The nanobody covered a largely hydrophobic stretch of strands, with its bordering loops and the edge of a helix, on the DNA repair protein RadC from an unclassified Clostridium. All structures and binding outcomes described here were computed, and none was measured.

The target sequence, possibly a single domain of the protein, was: MADLKLEKREIVKVIILNSQNVVIKTQTISYGATNSAIIDPKDIFSEAIKIGAPKIILVHNHPSGVSTPSKQDIDFTKKIEQASKIIGIQLLDHIVIGYNEFTSIKSYLLKKEGKEII

The starting nanobody was: QVQLVESGGGVVQAGGSLRLSCAASGSISNHDILAWYRQAPGNVRRLVAAITIKYNVMNYEDSVRGRFTISRDNAENTVSLQMNSLKPEDTAIYYCNVNGAFFPGYGGGSSWGQGTQVTVSS

This is the structural model for those sequences.
């Protein structure tokens, strides 16, 4: 089974949701040597725009197995959040997958910055 | 640790309905994902449906989409699976799960129930 926790390379996926929060598509954006800091926002939103979906969730793994977000992960999430407000497609969360753990970046930022992101 | 108890399985004619229920006890957080998996004899356990606690995001296996509905009751800390228009192919042991592979690649820290048998006769 292709399981991100066992993946030796970084893979970024977008989960696309309808208005009732039902998953309608999961799209792989990148895999291999690409890290999250260089992913173009247009690649994140293109499929959701095409099908007219109102919401997305970002997911990626850390091959290290540690789900703690890097500064690059946080900066990327903030960039996509800004773009989402302009495009009108809600970024519900960004989930980092490690080995036997995951971290919600929005919850992580709430703890670090004292801000309700969700 | 979360403890999970499934109920509601049984024998039903094709076209019929069943409602599975799973009571979860112990520590459940807003970041947990509740799911139903199923395993037919000789096959691997496969995701049927999942729901996140925080956002109630729901995902379904394609073969059950439109026929099965996952839901939760926050007050009773339960997750249910309403199964309509049942087919013989739905025959399996159904397992309740916390933090299975709802997000692609996530499956660590999972807790499972003992399973409940669903048999759909033609």
């Amino acid at each position: 089974m292709a399981d991100l926790k066992l993946e030796k390379r970084e893979i970024v996926k977008v989960i696309i949701l309808n208005s009732q929060n039902v998953v309608i598509k999961t799209q792989t954006i990148s895999y291999g040597a690409t890290n999250s800091a260089i992913i173009d926002p247009k690649d994140i939103f293109s499929e959701a725009i095409k099908i007219g979906a109102p919401k997305i969730i970002l997911v990626h793994n850390h091959p290290s197995g540690v789900s703690t977000p890097s500064k690059q992960d946080i900066d990327f999430t903030k960039k996509i959040e800004q773009a989402s407000k302009i495009i009108g497609i809600q970024l519900l969360d960004h989930i980092v997958i490690g080995y036997n753990e995951f971290t919600s970046i929005k919850s992580y930022l709430l703890k670090k910055e004292g801000k309700e992101i969700i | 640790q979360v403890q999970l108890v499934e109920s509601g399985g049984g024998v039903v004619q094709a076209g019929g309905s069943l409602r599975l229920s799973c009571a979860a006890s112990g520590s459940i957080s807003n970041h947990d994902i509740l799911a139903w998996y199923r395993q037919a004899p000789g096959n691997v356990r496969r995701l049927v449906a999942a729901i996140t606690i925080k956002y109630n995001v729901m995902n379904y296996e394609d073969s059950v989409r439109g026929r099965f509905t996952i839901s939760r009751d926050n007050a009773e800390n339960t997750v249910s699976l309403q199964m309509n228009s049942l087919k013989p192919e739905d025959t399996a042991i159904y397992y309740c799960n916390v933090n299975g592979a709802f997000f692609p690649g996530y499956g660590g820290g999972s807790s499972w129930g003992q399973g409940t048998q669903v048999t759909v006769s033609s």

Numbering is sequential along each chain, and residues belong to the binder unless labelled as the target's. Initially, M58 in CDR2 paired its backbone with target N21 and V23, while Y55 hydrogen-bonded to target N21, L92 and D93. In CDR3, F103 and Y106 rested on target I95 and I97, respectively. Each variant was made from, and compared with, the best design so far, called the baseline.

The predicted binding call for F102Y/G109R was a large loss. In CDR3, F102 had lacked a steady partner and G109 had only grazed target N100. The variant could not be placed reliably on the target, and these sparse contacts did not explain why.

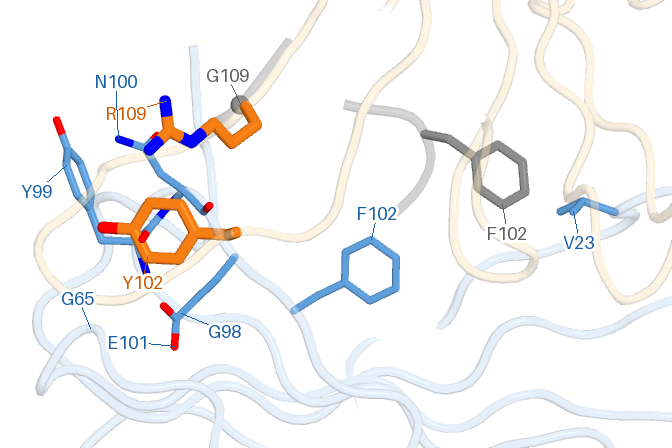
F102Y/G109R is overlaid on the earlier pose, with old side chains gray, new ones orange and target residues, including V23, N100 and F102, blue. The close-ups each come from a single predicted structure, whose polar contacts are dashed; the discussion ignores those that don't recur across predictions.

The Y55S variant showed much poorer predicted binding. The tyrosine had lain against target L92 and D93 and hydrogen-bonded to both, whereas the serine variant had no dependable pose. Serine was probably too short to replace either the ring or its distal hydroxyl.

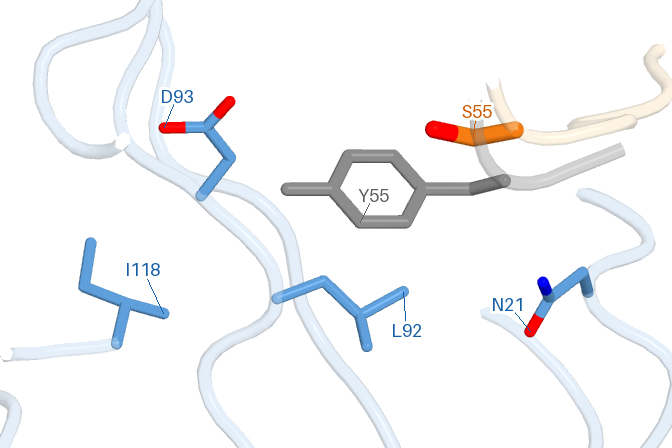
Y55S is shown with target N21, L92, D93 and I118.

The F103G/G108P variant's modelled affinity sank far below the baseline. F103 had covered target I95, and G108 had brushed target K5 and N100. No convincing complex formed, perhaps because a hydrophobic contact disappeared or because proline constrained CDR3.

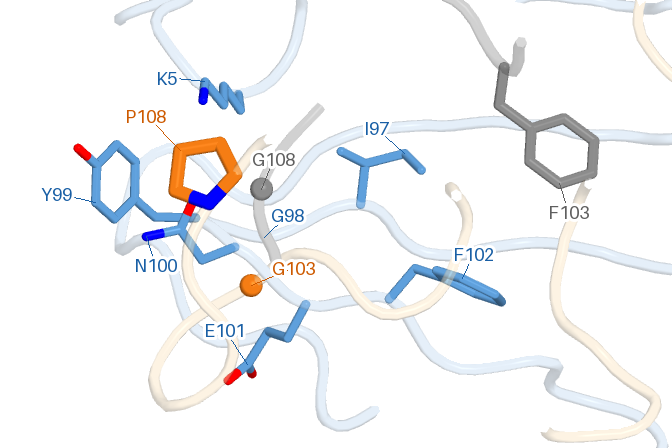
F103G/G108P is superimposed on the earlier pose near target K5, I97 and N100.

Binding-wise, the G107V variant was predicted to be improved, and it became the baseline. Glycine had lightly touched target D3 and K5, while valine had no stable partner. The pose shifted, however, bringing F103 onto target T26. The benefit may have been indirect, with the branched residue restricting a glycine-rich loop.

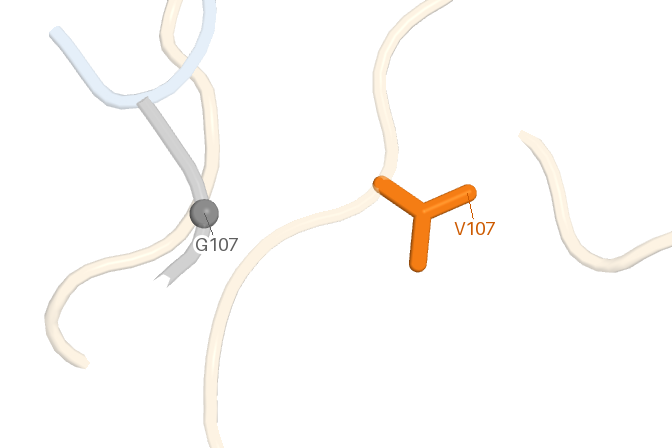
G107V is shown with the old binder laid onto the new pose and no target residue close enough to draw.

Computed binding under Y55S/F102Y/F103Y was severely impaired. In the baseline, Y55 had kept its hydrogen bonds, F102 had met target M1 and V23, and F103 had met target D3, I15 and T26. The variant had no reliable placement. Y55S had already been damaging alone, so the effect of the two added CDR3 hydroxyls remained unknown.

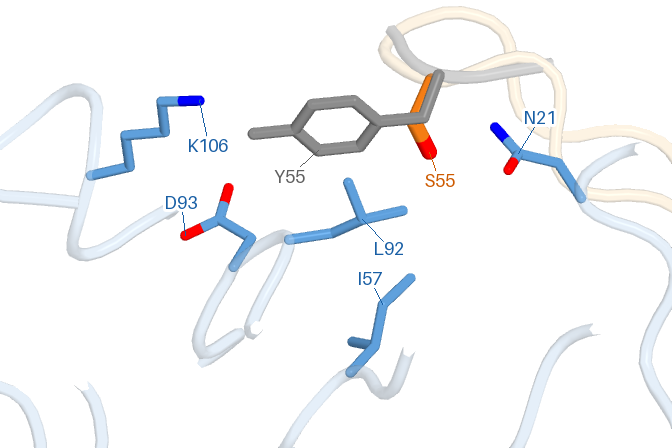
Y55S is overlaid on the earlier pose beside target N21, L92 and D93.

What V57I did to predicted binding was weaken it. This CDR2 valine had contacted target L17, and isoleucine additionally reached target N21 and I57. The extra contact did not explain the loss, although a larger side chain may have fitted less comfortably beside the paired backbones.

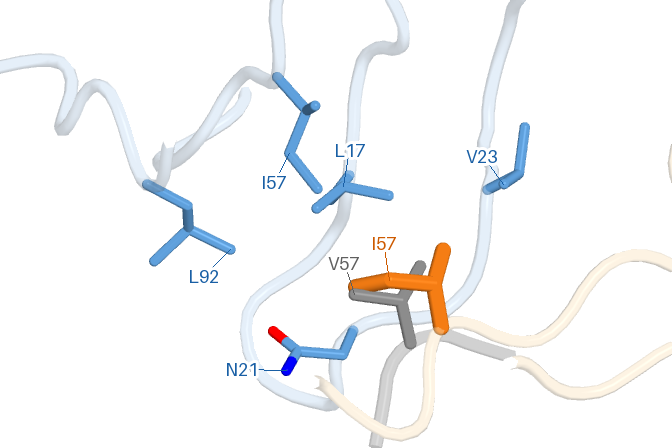
V57I is shown among target L17, N21, V23, I57 and L92.

The computed call for V57I/M58L was a large loss of binding. Isoleucine extended beyond target L17 to target N21, I57 and L92, while leucine preserved methionine's backbone bonds and its contact with target V22. In a shifted pose, F103 left target T26 for target I95 and F102, and Y106 met target E101. Adding M58L apparently deepened the V57I penalty, for reasons its own contacts did not reveal.

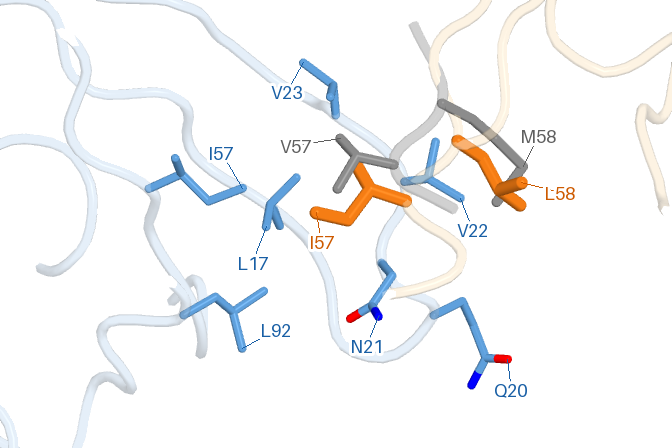
V57I/M58L is shown with target L17, N21, V22, V23, I57 and L92.

The V57I/G105F variant showed poorer modelled binding. Isoleucine added target I57 to the existing contact with target L17. Position 105 in CDR3, previously unengaged, now lay against target L4, K13, V59 and I97. The binder moved, F102 exchanged target V23 for target I57, I95 and F102, and F103 lost target T26. The new aromatic packing seemingly did not offset the cost of V57I.

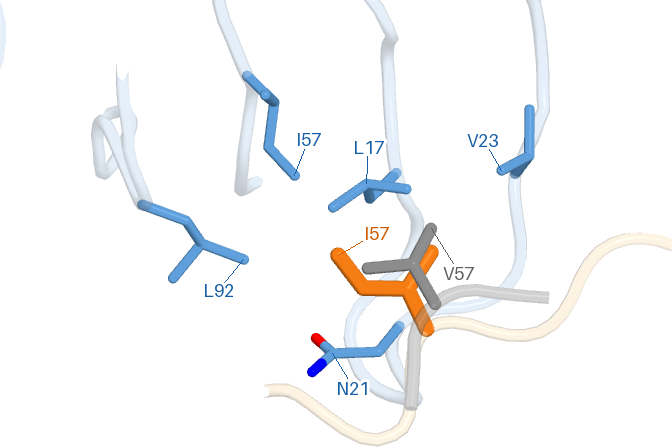
The V57I substitution of this pair appears beside target L17, N21 and I57.

The Y55K/M58L/F102G variant's expected affinity fell far below the baseline. The original residues had engaged target D93, V22 and V23, respectively, among others, and no trustworthy pose emerged after their replacement. Lysine might in principle have paired with target D93, but removing two interface rings plausibly outweighed any such attraction.

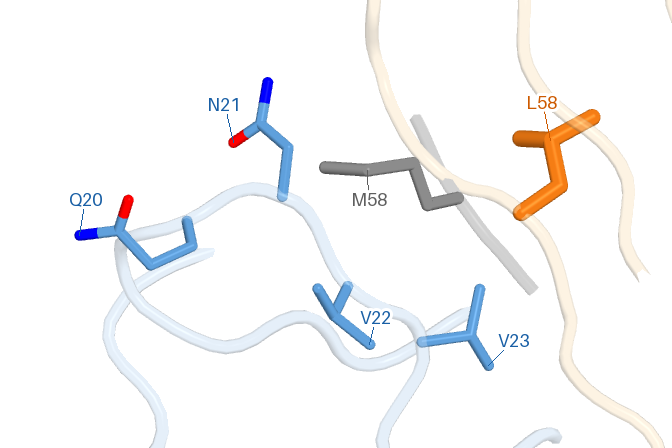
M58L is overlaid on the earlier pose beside target Q20, N21, V22 and V23.

In binding terms, the Y55F variant was predicted to be impaired. Phenylalanine retained the backbone hydrogen bond to target N21 and lay against target L92 and D93, but the hydrogen bonds to those two residues disappeared. Because only the hydroxyl was removed, this site appeared to reward a polar tip on the ring.

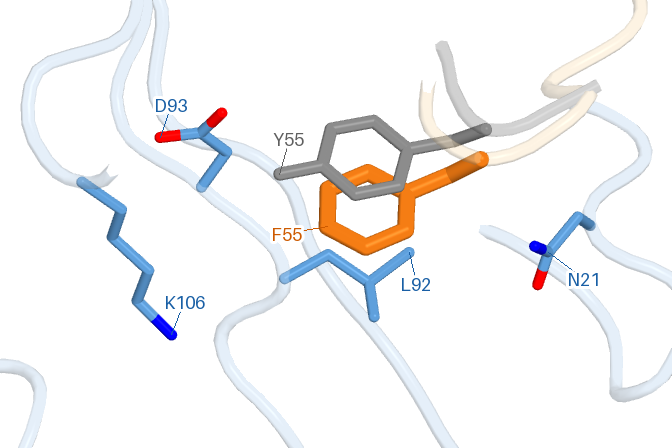
Y55F is shown with target N21, L92, D93 and K106.

Modelled binding under D32N/M58L/G105F was improved, and all three substitutions joined G107V in the baseline. In CDR1, N32 contacted target F102, whereas aspartate had had no steady partner. L58 kept methionine's contacts, and position 105 remained without a consistent one. As the pose shifted, F102 moved from target V23 to target I57 and I95, and K54 lost a hydrogen bond to target S104. A similar F102 movement had accompanied V57I/G105F, suggesting that F105 reshaped CDR3, although no single substitution could be credited with the gain.

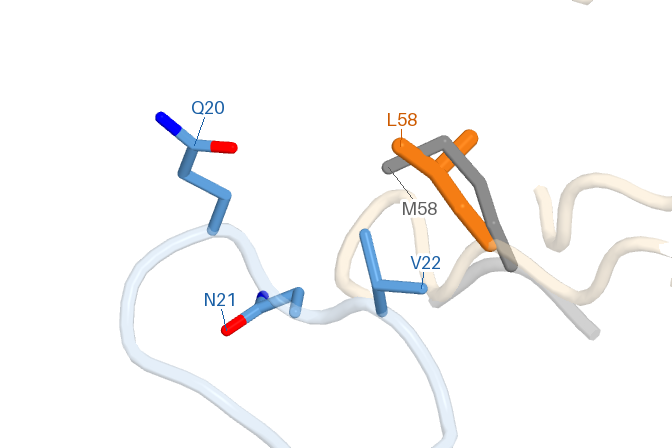
M58L is shown beside target Q20, N21 and V22.

The predicted effect of K54A/N59V/G100D was to weaken binding. Alanine gave up the CDR2 lysine's contact with target S104 and hydrogen bond to target S107. Valine sat on target V23 as asparagine had, and D100 lost glycine's faint contact with target F102. H31 and V107 replaced N32 against that target ring. Shortening the lysine or placing an acid in CDR3 could have contributed, but neither was tested alone.

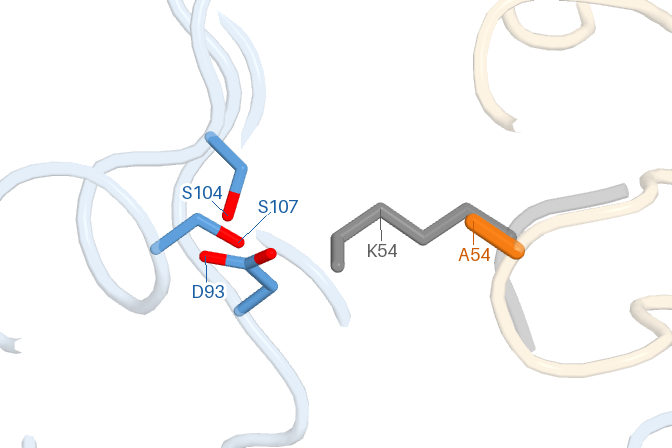
K54A is shown with target D93, S104 and S107.

The modelled binding call for G100R/A101G was a gain, and both substitutions were carried forward. These CDR3 positions only skimmed target F102 before and after, with arginine also brushing target N100. Elsewhere, K54 gained target F102 and F105 gained target I11 and N61, while Y55 lost its bond to the target L92 backbone and V57 eased away from target L17. The pair probably acted by adjusting how neighbouring residues were presented.

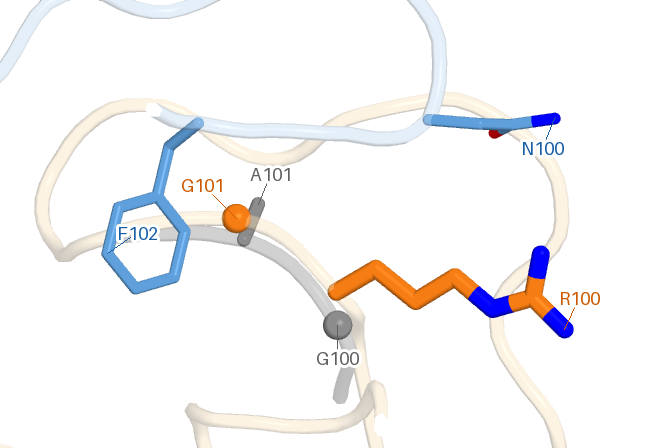
G100R/A101G is shown near target N100 and F102.

The V57D variant showed far poorer computed binding. Valine had made only glancing contact with target L17, N21, V23 and I57, yet the aspartate variant could not be placed with confidence. Burying a charge beside this mostly nonpolar patch was probably costly.

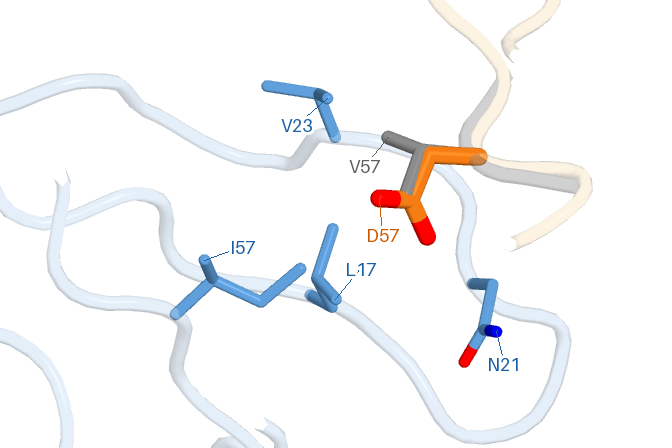
V57D is superimposed on the earlier pose among target L17, N21, V23 and I57.

The S29D/Y55F/F103L variant's predicted affinity dropped far below the baseline. Position 29 in CDR1 had no steady contact in either form. In an altered pose, residue 55 left target N21, L92 and D93 for target M1 and I97, and residue 103 left target V23 for target I95 and F102. K54, P104 and F105 also lost contacts. The missing tyrosine hydroxyl may have contributed, though Y55F alone had not displaced an earlier baseline.

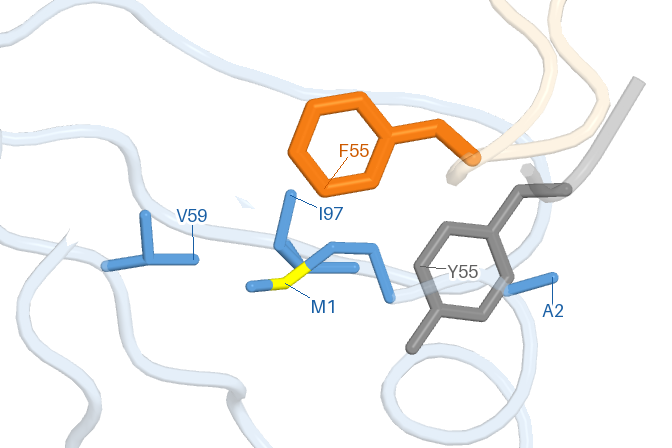
Y55F is shown near target M1, A2, V59 and I97, with the old binder laid onto the new pose.

Binding-wise, the Y55E/F102S/Y106F variant was predicted to be greatly impaired. Y55 had bonded to target D93, F102 had nestled among target I15, I57, I95 and F102, and Y106 had scarcely reached target D3. No credible pose remained. Repulsion between glutamate and target D93, together with loss of the F102 ring, offered a plausible explanation.

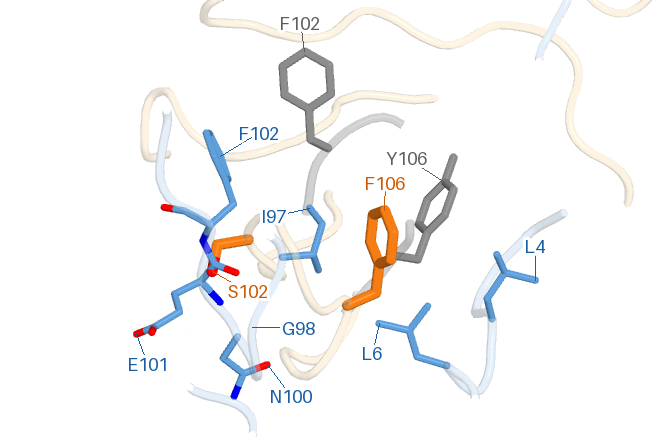
F102S and Y106F are overlaid on the earlier pose near target L4, L6, I97 and F102.

The best design overall carried D32N/M58L/G100R/A101G/G105F/G107V. It had a confidently modelled interface and was predicted to bind far better than the starting nanobody.

Its sequence was: QVQLVESGGGVVQAGGSLRLSCAASGSISNHNILAWYRQAPGNVRRLVAAITIKYNVLNYEDSVRGRFTISRDNAENTVSLQMNSLKPEDTAIYYCNVNRGFFPFYVGGSSWGQGTQVTVSS

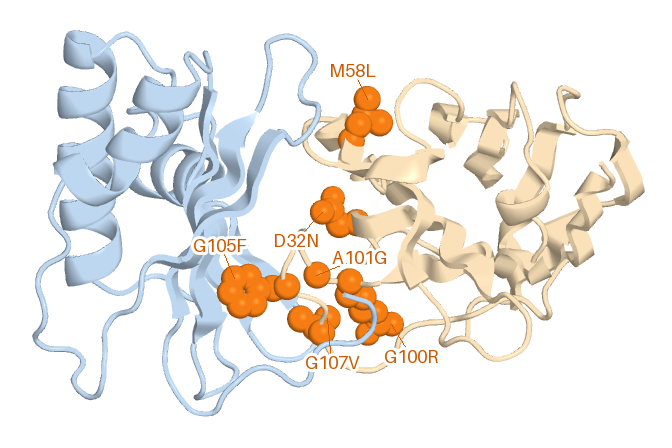
The whole final complex is shown with the target pale blue, the binder pale orange and side chains that differ from the start as orange spheres.

Taken together, the predictions favored a binder anchored through CDR2, with CDR3 spread over the target's hydrophobic strands. In CDR2, they favored tyrosine at 55 to hydrogen-bond with target D93, a small nonpolar valine at 57, and backbone pairing from residue 58 to target N21 and V23, which both methionine and leucine supported. K54, N59, framework Y60 and CDR1 N32 supplied flanking contacts. In CDR3, the favored arrangement placed aromatic F102 on target I15, I57, I95 and F102, and aromatic F105 on target I11, K13, V59, N61 and I97. Between them, F103 covered target V23 and P104 met target K13, I15 and T26. Valine was preferred to glycine at 107, and R100/G101 was favored as a pair. The predictions argued against extra bulk or a negative charge at 57 and against removing the ring or hydroxyl at 55. They also disfavored replacing the binder's F102 or F103, although that evidence came only from combined substitutions.